Side-chain changes in a minibinder for a response regulator

The target was a response regulator from Micromonosporaceae, possibly a single domain of it: MALIMVVDDDVDVRDLIELTLRTDGHDVLSANDAPEALTAMRENQPDLLVTDQMMPGMTGLELIRAMREDHTIAEIPVILLTGADKHRDLFSVDRWLEKPFSPARLRSHVQALLNRSASHRS

The starting binder was a helical protein of 63 residues: MKKEDKEMIIKLIKRFLKNGKKMKELLQRAKEKLASSDEEGIEEALDILMEVAMMRKEEKKNN

Backbone model:
Amino acid sequence: MALIMVVDDDVDVRDLIELTLRTDGHDVLSANDAPEALTAMRENQPDLLVTDQMMPGMTGLELIRAMREDHTIAEIPVILLTGADKHRDLFSVDRWLEKPFSPARLRSHVQALLNRSASHRS
Amino acid sequence: MKKEDKEMIIKLIKRFLKNGKKMKELLQRAKEKLASSDEEGIEEALDILMEVAMMRKEEKKNN
Repeated sequence: MALIMVVDDDVDVRDLIELTLRTDGHDVLSANDAPEALTAMRENQPDLLVTDQMMPGMTGLELIRAMREDHTIAEIPVILLTGADKHRDLFSVDRWLEKPFSPARLRSHVQALLNRSASHRS
Repeated sequence: MKKEDKEMIIKLIKRFLKNGKKMKELLQRAKEKLASSDEEGIEEALDILMEVAMMRKEEKKNN
């Protein structure tokens, strides 16, 4: 069980990602844009971020850059949800997940990052 | 799977049906899978809903 931050400007995709992760036993914070997500992460210190790349205003990569500059949230692992033709210039991203993706693949990526973090902390 | 999770999936199916007519057959199939009320039916409904949501989101970008 973990606290997961989910960011996507599409309410339907965001709600489905949230539901997918909650049915796997996680708690979820949701935001519809990157500034809201930064505020929520600073206040709640989630264990993992799932963010869409293509959002109005700040992109997912821009959100990640802002996170990495804030020492209170800089080490939170990130899954970036990307389109099929996205660049592999993702060195600041722990994992990326190409759209379209299944709930099972999302859960698998989340569990892999949480297992890595749990081993590291212990 | 919690009862609250099933109720949320039902809400999402209804919202998706209101939001547009594309993928109506897929959404009706998700509704049918949820009626069986077992965990496999719930998982199949989630799979369908995620597929529909992503297709609709991609279509918005292309418009």

The site on the target centred on a helix bearing hydrophobic V13, L16, I17 and L19, followed by T20 and T23. Beside it lay P100, F101 and P103, with K99 and R107 nearby, and at one end clustered acidic D8, D9, D10, D12, D15 and D52. The binder faced this surface with helices 1 and 3. All structures and effects described here came from prediction and may not reflect real binding.

Each variant was built on the current lead, initially the starting binder, and compared with it. Swaps always refer to the binder.

M8L, N19I and K60N together produced far looser predicted binding. In helix 1, M8 had packed on target L19 and N19 had grazed target D12, while K60 in helix 3 had formed a salt bridge with target D10. Asparagine cannot supply that charge, but the variant could not be placed reliably on the target, leaving the cause unresolved.

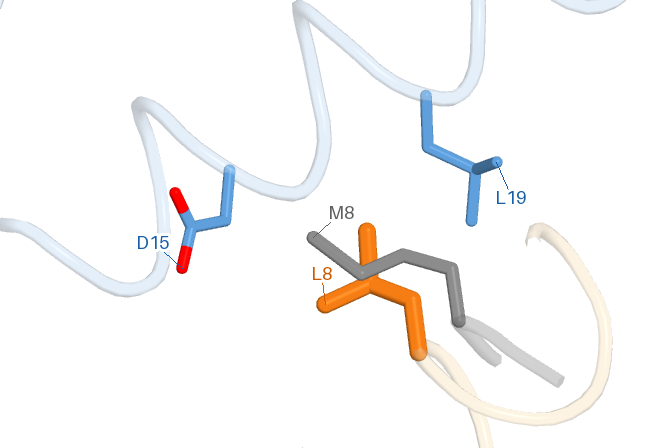
M8L near target D15 and L19, with the old side chain gray, the new one orange and target residues blue. Each close-up shows one of several predicted models, with close polar atoms joined by dashes; some don't hold up in repeat predictions, and the text doesn't count them.

The L12I swap in helix 1 decreased the expected affinity. Leucine had touched target D15 and L16, whereas isoleucine kept only L16, and binder M8 picked up D15. Isoleucine branches close to the backbone, which may have suited this helical position less well.

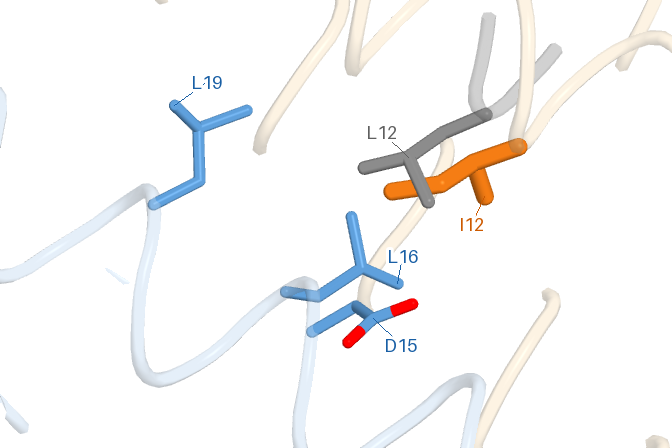
L12I with target D15, L16 and L19.

The variant with D5H, M54Q and K61R was predicted to bind better and became the current lead. H5 kept the contact with target T23, although binder M1 lost it. In helix 3, Q54 preserved methionine's packing on target P100 and F101 and added a hydrogen bond to the F101 backbone. R61, like the lysine, lay near the positive target K99, but it also paired with target D52 and both packed on target M54 and hydrogen-bonded to its backbone. These polar bonds plausibly helped, though no swap was tested alone.

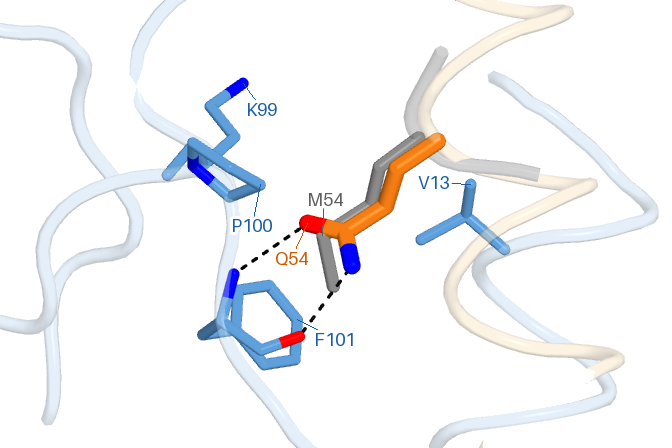
M54Q with target V13, K99, P100 and F101.

With M1P, the modelled interaction was reinforced, and the swap was kept. Neither residue at the binder's N-terminal tip touched the target consistently, so the contacts did not explain the gain.

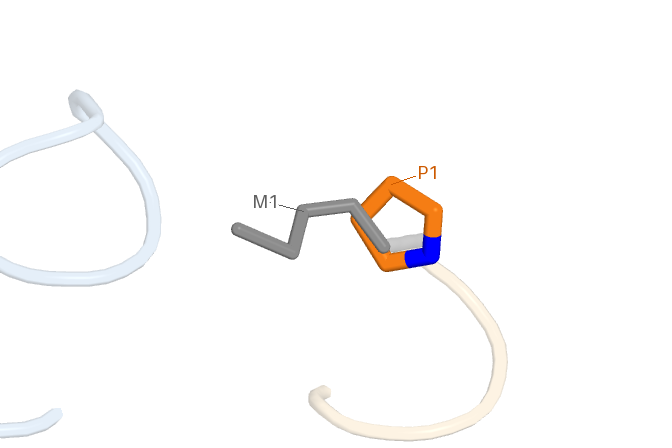
M1P, with no target residue close enough to show.

I42F produced tighter predicted binding and joined the current lead. Isoleucine in helix 3 had only brushed target T23, but phenylalanine packed on both L19 and T23. Binder H5 also reached target L19, and binder L46 gained target T20 and P103. The larger ring probably filled spare room over this largely nonpolar surface.

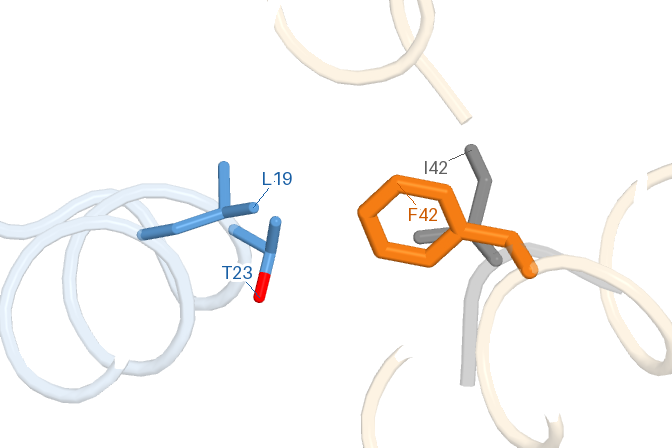
I42F with target L19 and T23.

Combining F42W, L46Y and K60P sharply decreased the expected affinity. F42 had covered target L19 and T23, L46 had rested on target L19, T20 and P103, and K60 had paired with target D10. No dependable binding arrangement emerged. Larger rings may have crowded the interface, or proline, which is uncharged and disrupts helices, may have unsettled helix 3.

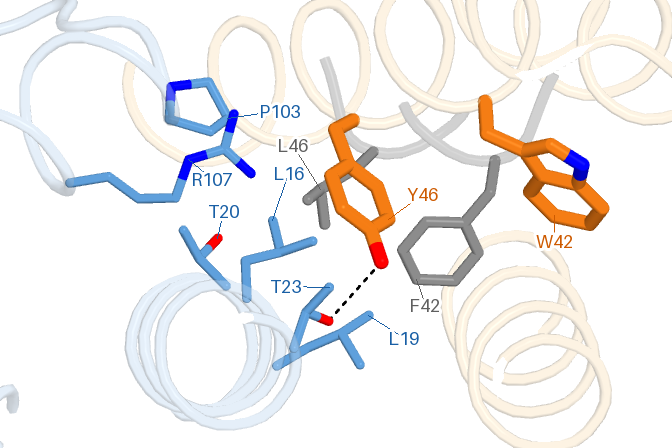
L46Y and F42W with target L16, L19, T20, T23, P103 and R107.

The variant with F42H, M50H and R61L was computed to bind far worse. H42 lost the packing on target L19 and T23, and L61 lost the hydrogen bond to target M54. In helix 3, M50 had touched target L16, I17, F101 and P103; histidine gave up F101 and hydrogen-bonded to T20. Binder I9 and L46 also lost contacts. The new bond apparently could not offset the lost packing.

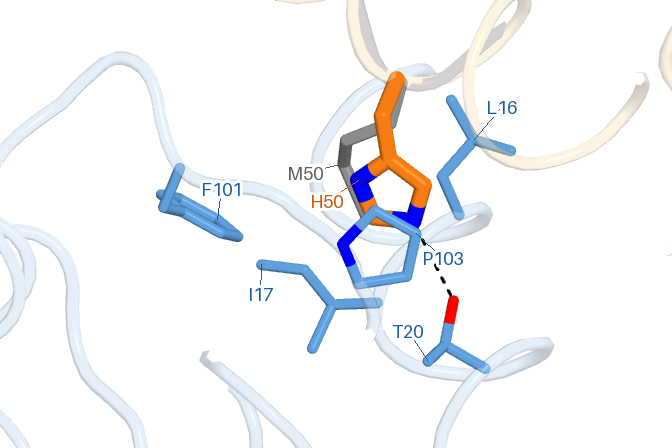
M50H with target L16, I17, T20, F101 and P103.

With F42D, D47H and R61E, the predicted interaction was undermined. D42 left target L19 and T23, and binder I9 also lost target L19. E61 exchanged the bond to target M54 for a position near the like-charged target D9. H47 packed on target S102 and P103, where aspartate had merely grazed P103, and binder K57 paired with target D9, but the losses seemed to outweigh these gains.

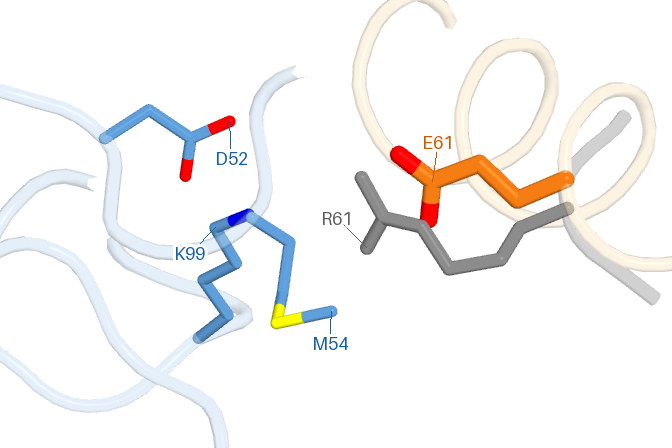
R61E with target D52, M54 and K99.

F16W produced far looser modelled binding. Phenylalanine in helix 1 had packed on target D12 and L16. Tryptophan stayed on D12 and hydrogen-bonded to it, but left L16. Binder M8 also lost target L19, and binder R15 lost its salt bridge to target D15, suggesting that the bulkier ring disturbed how the helix sat.

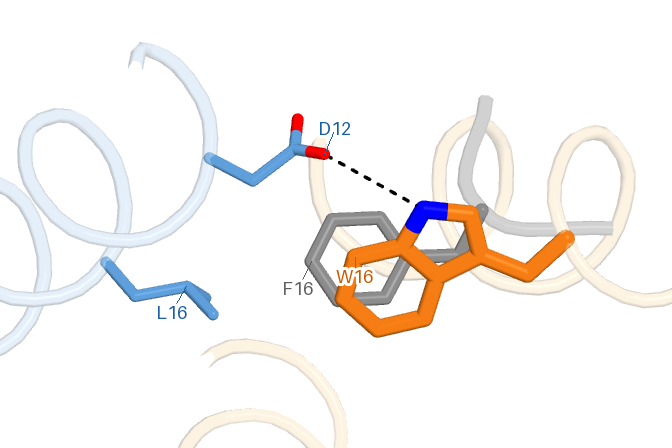
F16W with target D12 and L16.

Together, F16Y and A53L greatly decreased the expected affinity. F16 had lain against target D12 and L16, and A53 in helix 3 against target D12 and V13. The variant's position on the target was too uncertain to read contacts. Both swaps added bulk near target D12, so crowding was a possible cause.

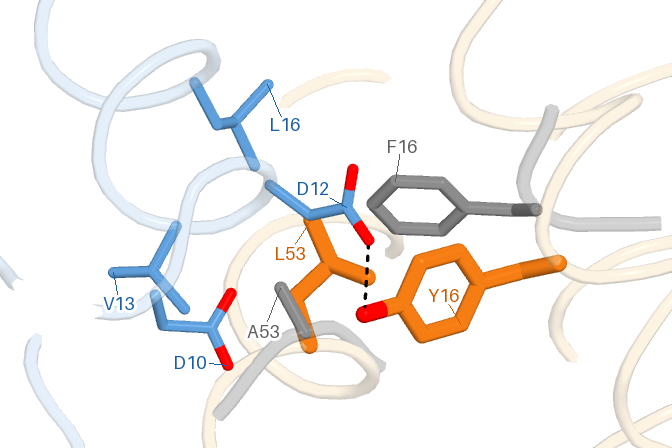
A53L and F16Y with target D10, D12, V13 and L16.

The variant with M8T and I9L was predicted to bind better and became the current lead. Both helix 1 positions packed on target L19 before and after, while binder L46 lost that contact. Leucine favors helices more than isoleucine does, but the contacts offered no clear explanation, and neither swap could be credited alone.

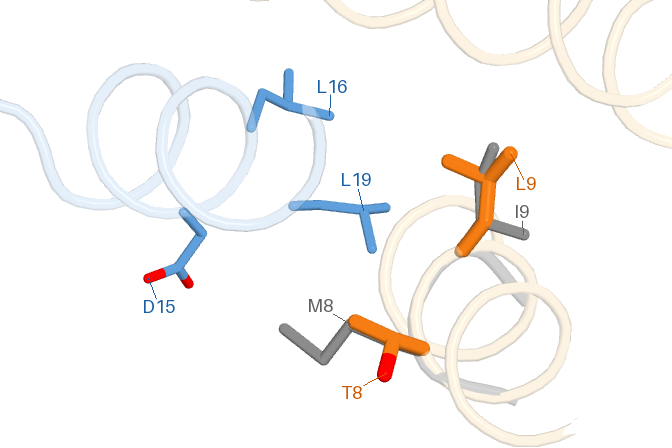
I9L and M8T with target D15, L16 and L19.

With F16W, M50V and Q54E, the computed interaction was severely undermined. W16 again left target L16 while bonding to D12, and the shorter V50 no longer reached target I17. E54 gained a salt bridge with target K99 and packing on V13, but lost F101 and its backbone hydrogen bond. Binder R15 again lost target D15. Since F16W had been damaging alone, the other swaps were hard to judge.

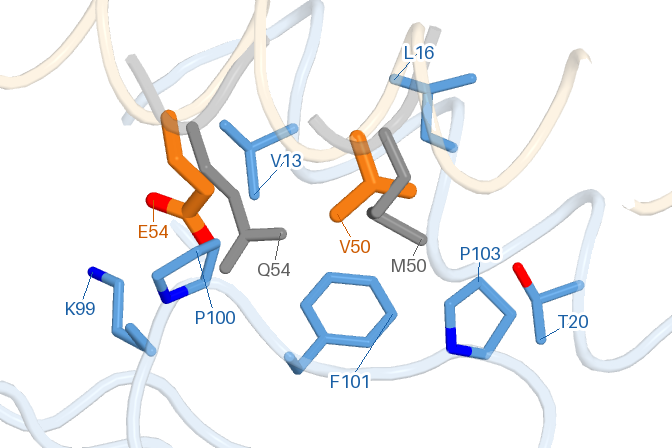
Q54E and M50V with target V13, L16, T20, K99, P100, F101 and P103.

L12I with K60R produced looser predicted binding. Position 12 still packed on target L16 and position 60 still paired with target D10, so the contacts showed no cause. The earlier result for L12I made isoleucine's shape the likelier suspect.

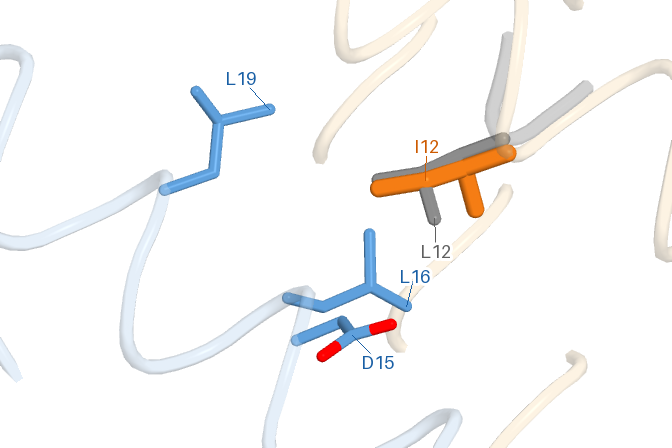
L12I with target D15, L16 and L19.

The F16Q swap decreased the expected affinity. Glutamine kept target D12 but lost L16, while binder L12 regained target D15. Both a polar chain and a larger ring had now given up target L16, suggesting that this position needed phenylalanine's shape as well as its nonpolar character.

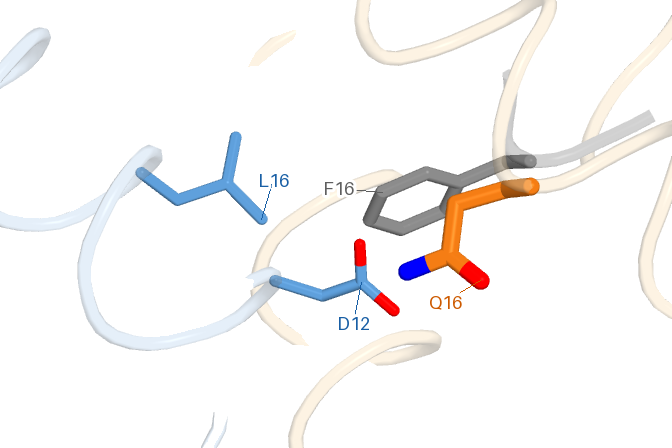
F16Q with target D12 and L16.

The variant with D47S and K60R was predicted to bind about as well as the current lead and was not kept. Serine packed on target P103, which aspartate had only skimmed, and binder L46 regained target L19. Arginine preserved the salt bridge to target D10, so either positive side chain seemed adequate there.

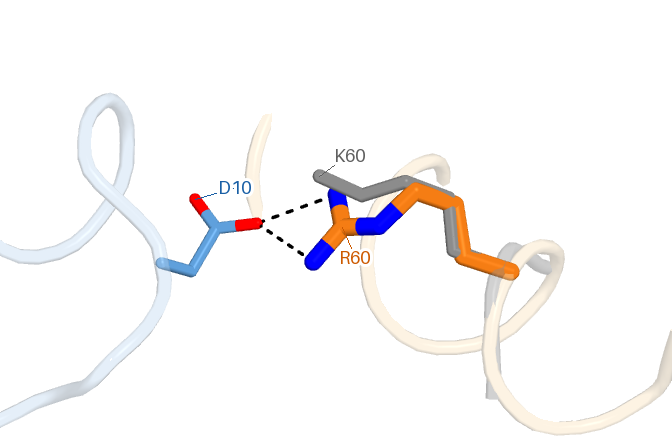
K60R with target D10.

With R15Y, the modelled interaction was strongly undermined. Arginine in helix 1 had formed salt bridges with target D12 and D15, whereas tyrosine only packed on D12. Binder L46 regained target L19, but this apparently did little to replace the positive charge between the acids.

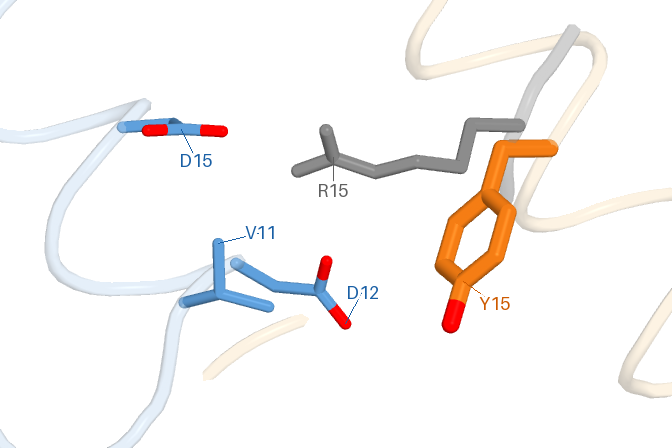
R15Y with target V11, D12 and D15.

K31A, S36E and D47S together produced roughly equivalent predicted binding and were not kept. Positions 31 and 36 in helix 2 had no lasting target contact before or after, and serine, like aspartate, only grazed target P103. Binder L46 again picked up target L19, with no evident benefit.

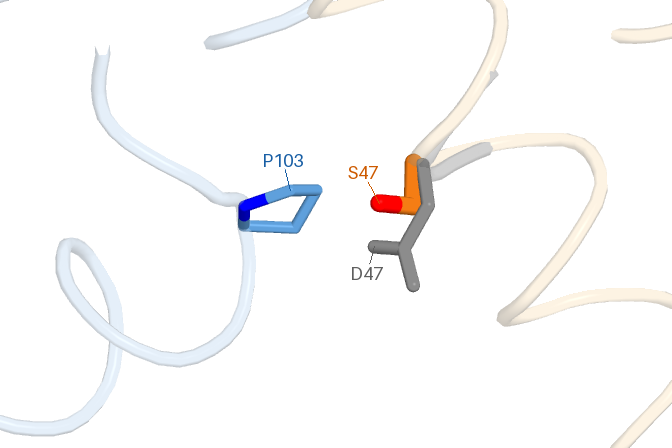
D47S with target P103.

The best design carried M1P, D5H, M8T, I9L, I42F, M54Q and K61R. It had a confidently modelled interface and was predicted to bind far better than the starting binder.

Its sequence was: PKKEHKETLIKLIKRFLKNGKKMKELLQRAKEKLASSDEEGFEEALDILMEVAQMRKEEKRNN

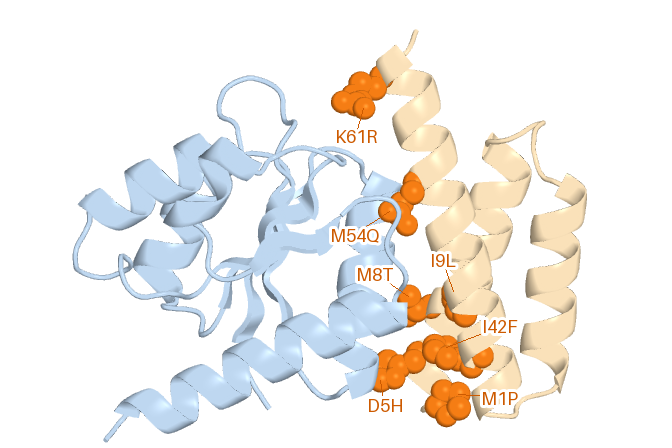
The final complex, with the target pale blue, the binder pale orange and side chains that differ from the start as orange spheres.

The predictions favored a closely fitted hydrophobic centre with charged partners at its edges. On the binder, that meant L12 and F16 against target L16, and F42 over target L19 and T23, with H5, T8 and L9 also around target L19. Binder L46, L49, M50 and the small A53 completed the centre, although none was changed alone. Binder Q54 offered a hydrogen bond to the target F101 backbone.

Positive side chains suited the acidic end: binder R15 for target D12 and D15, and lysine or arginine at 60 for target D10. The untested binder K57 paired with target D8 and D52, and binder E43 with target R107. Binder R61 was retained but made no steady contact in the final model.

The predictions argued against isoleucine at binder position 12, tryptophan or glutamine at 16, and tyrosine at 15. Less certainly, because the swaps came in groups, they disfavored polar residues at 42, replacing M50, added bulk at 46 or 53, and losing the positive charge at 60 or 61. New hydrogen bonds and salt bridges did not rescue the predicted binding of variants that gave up the central packing.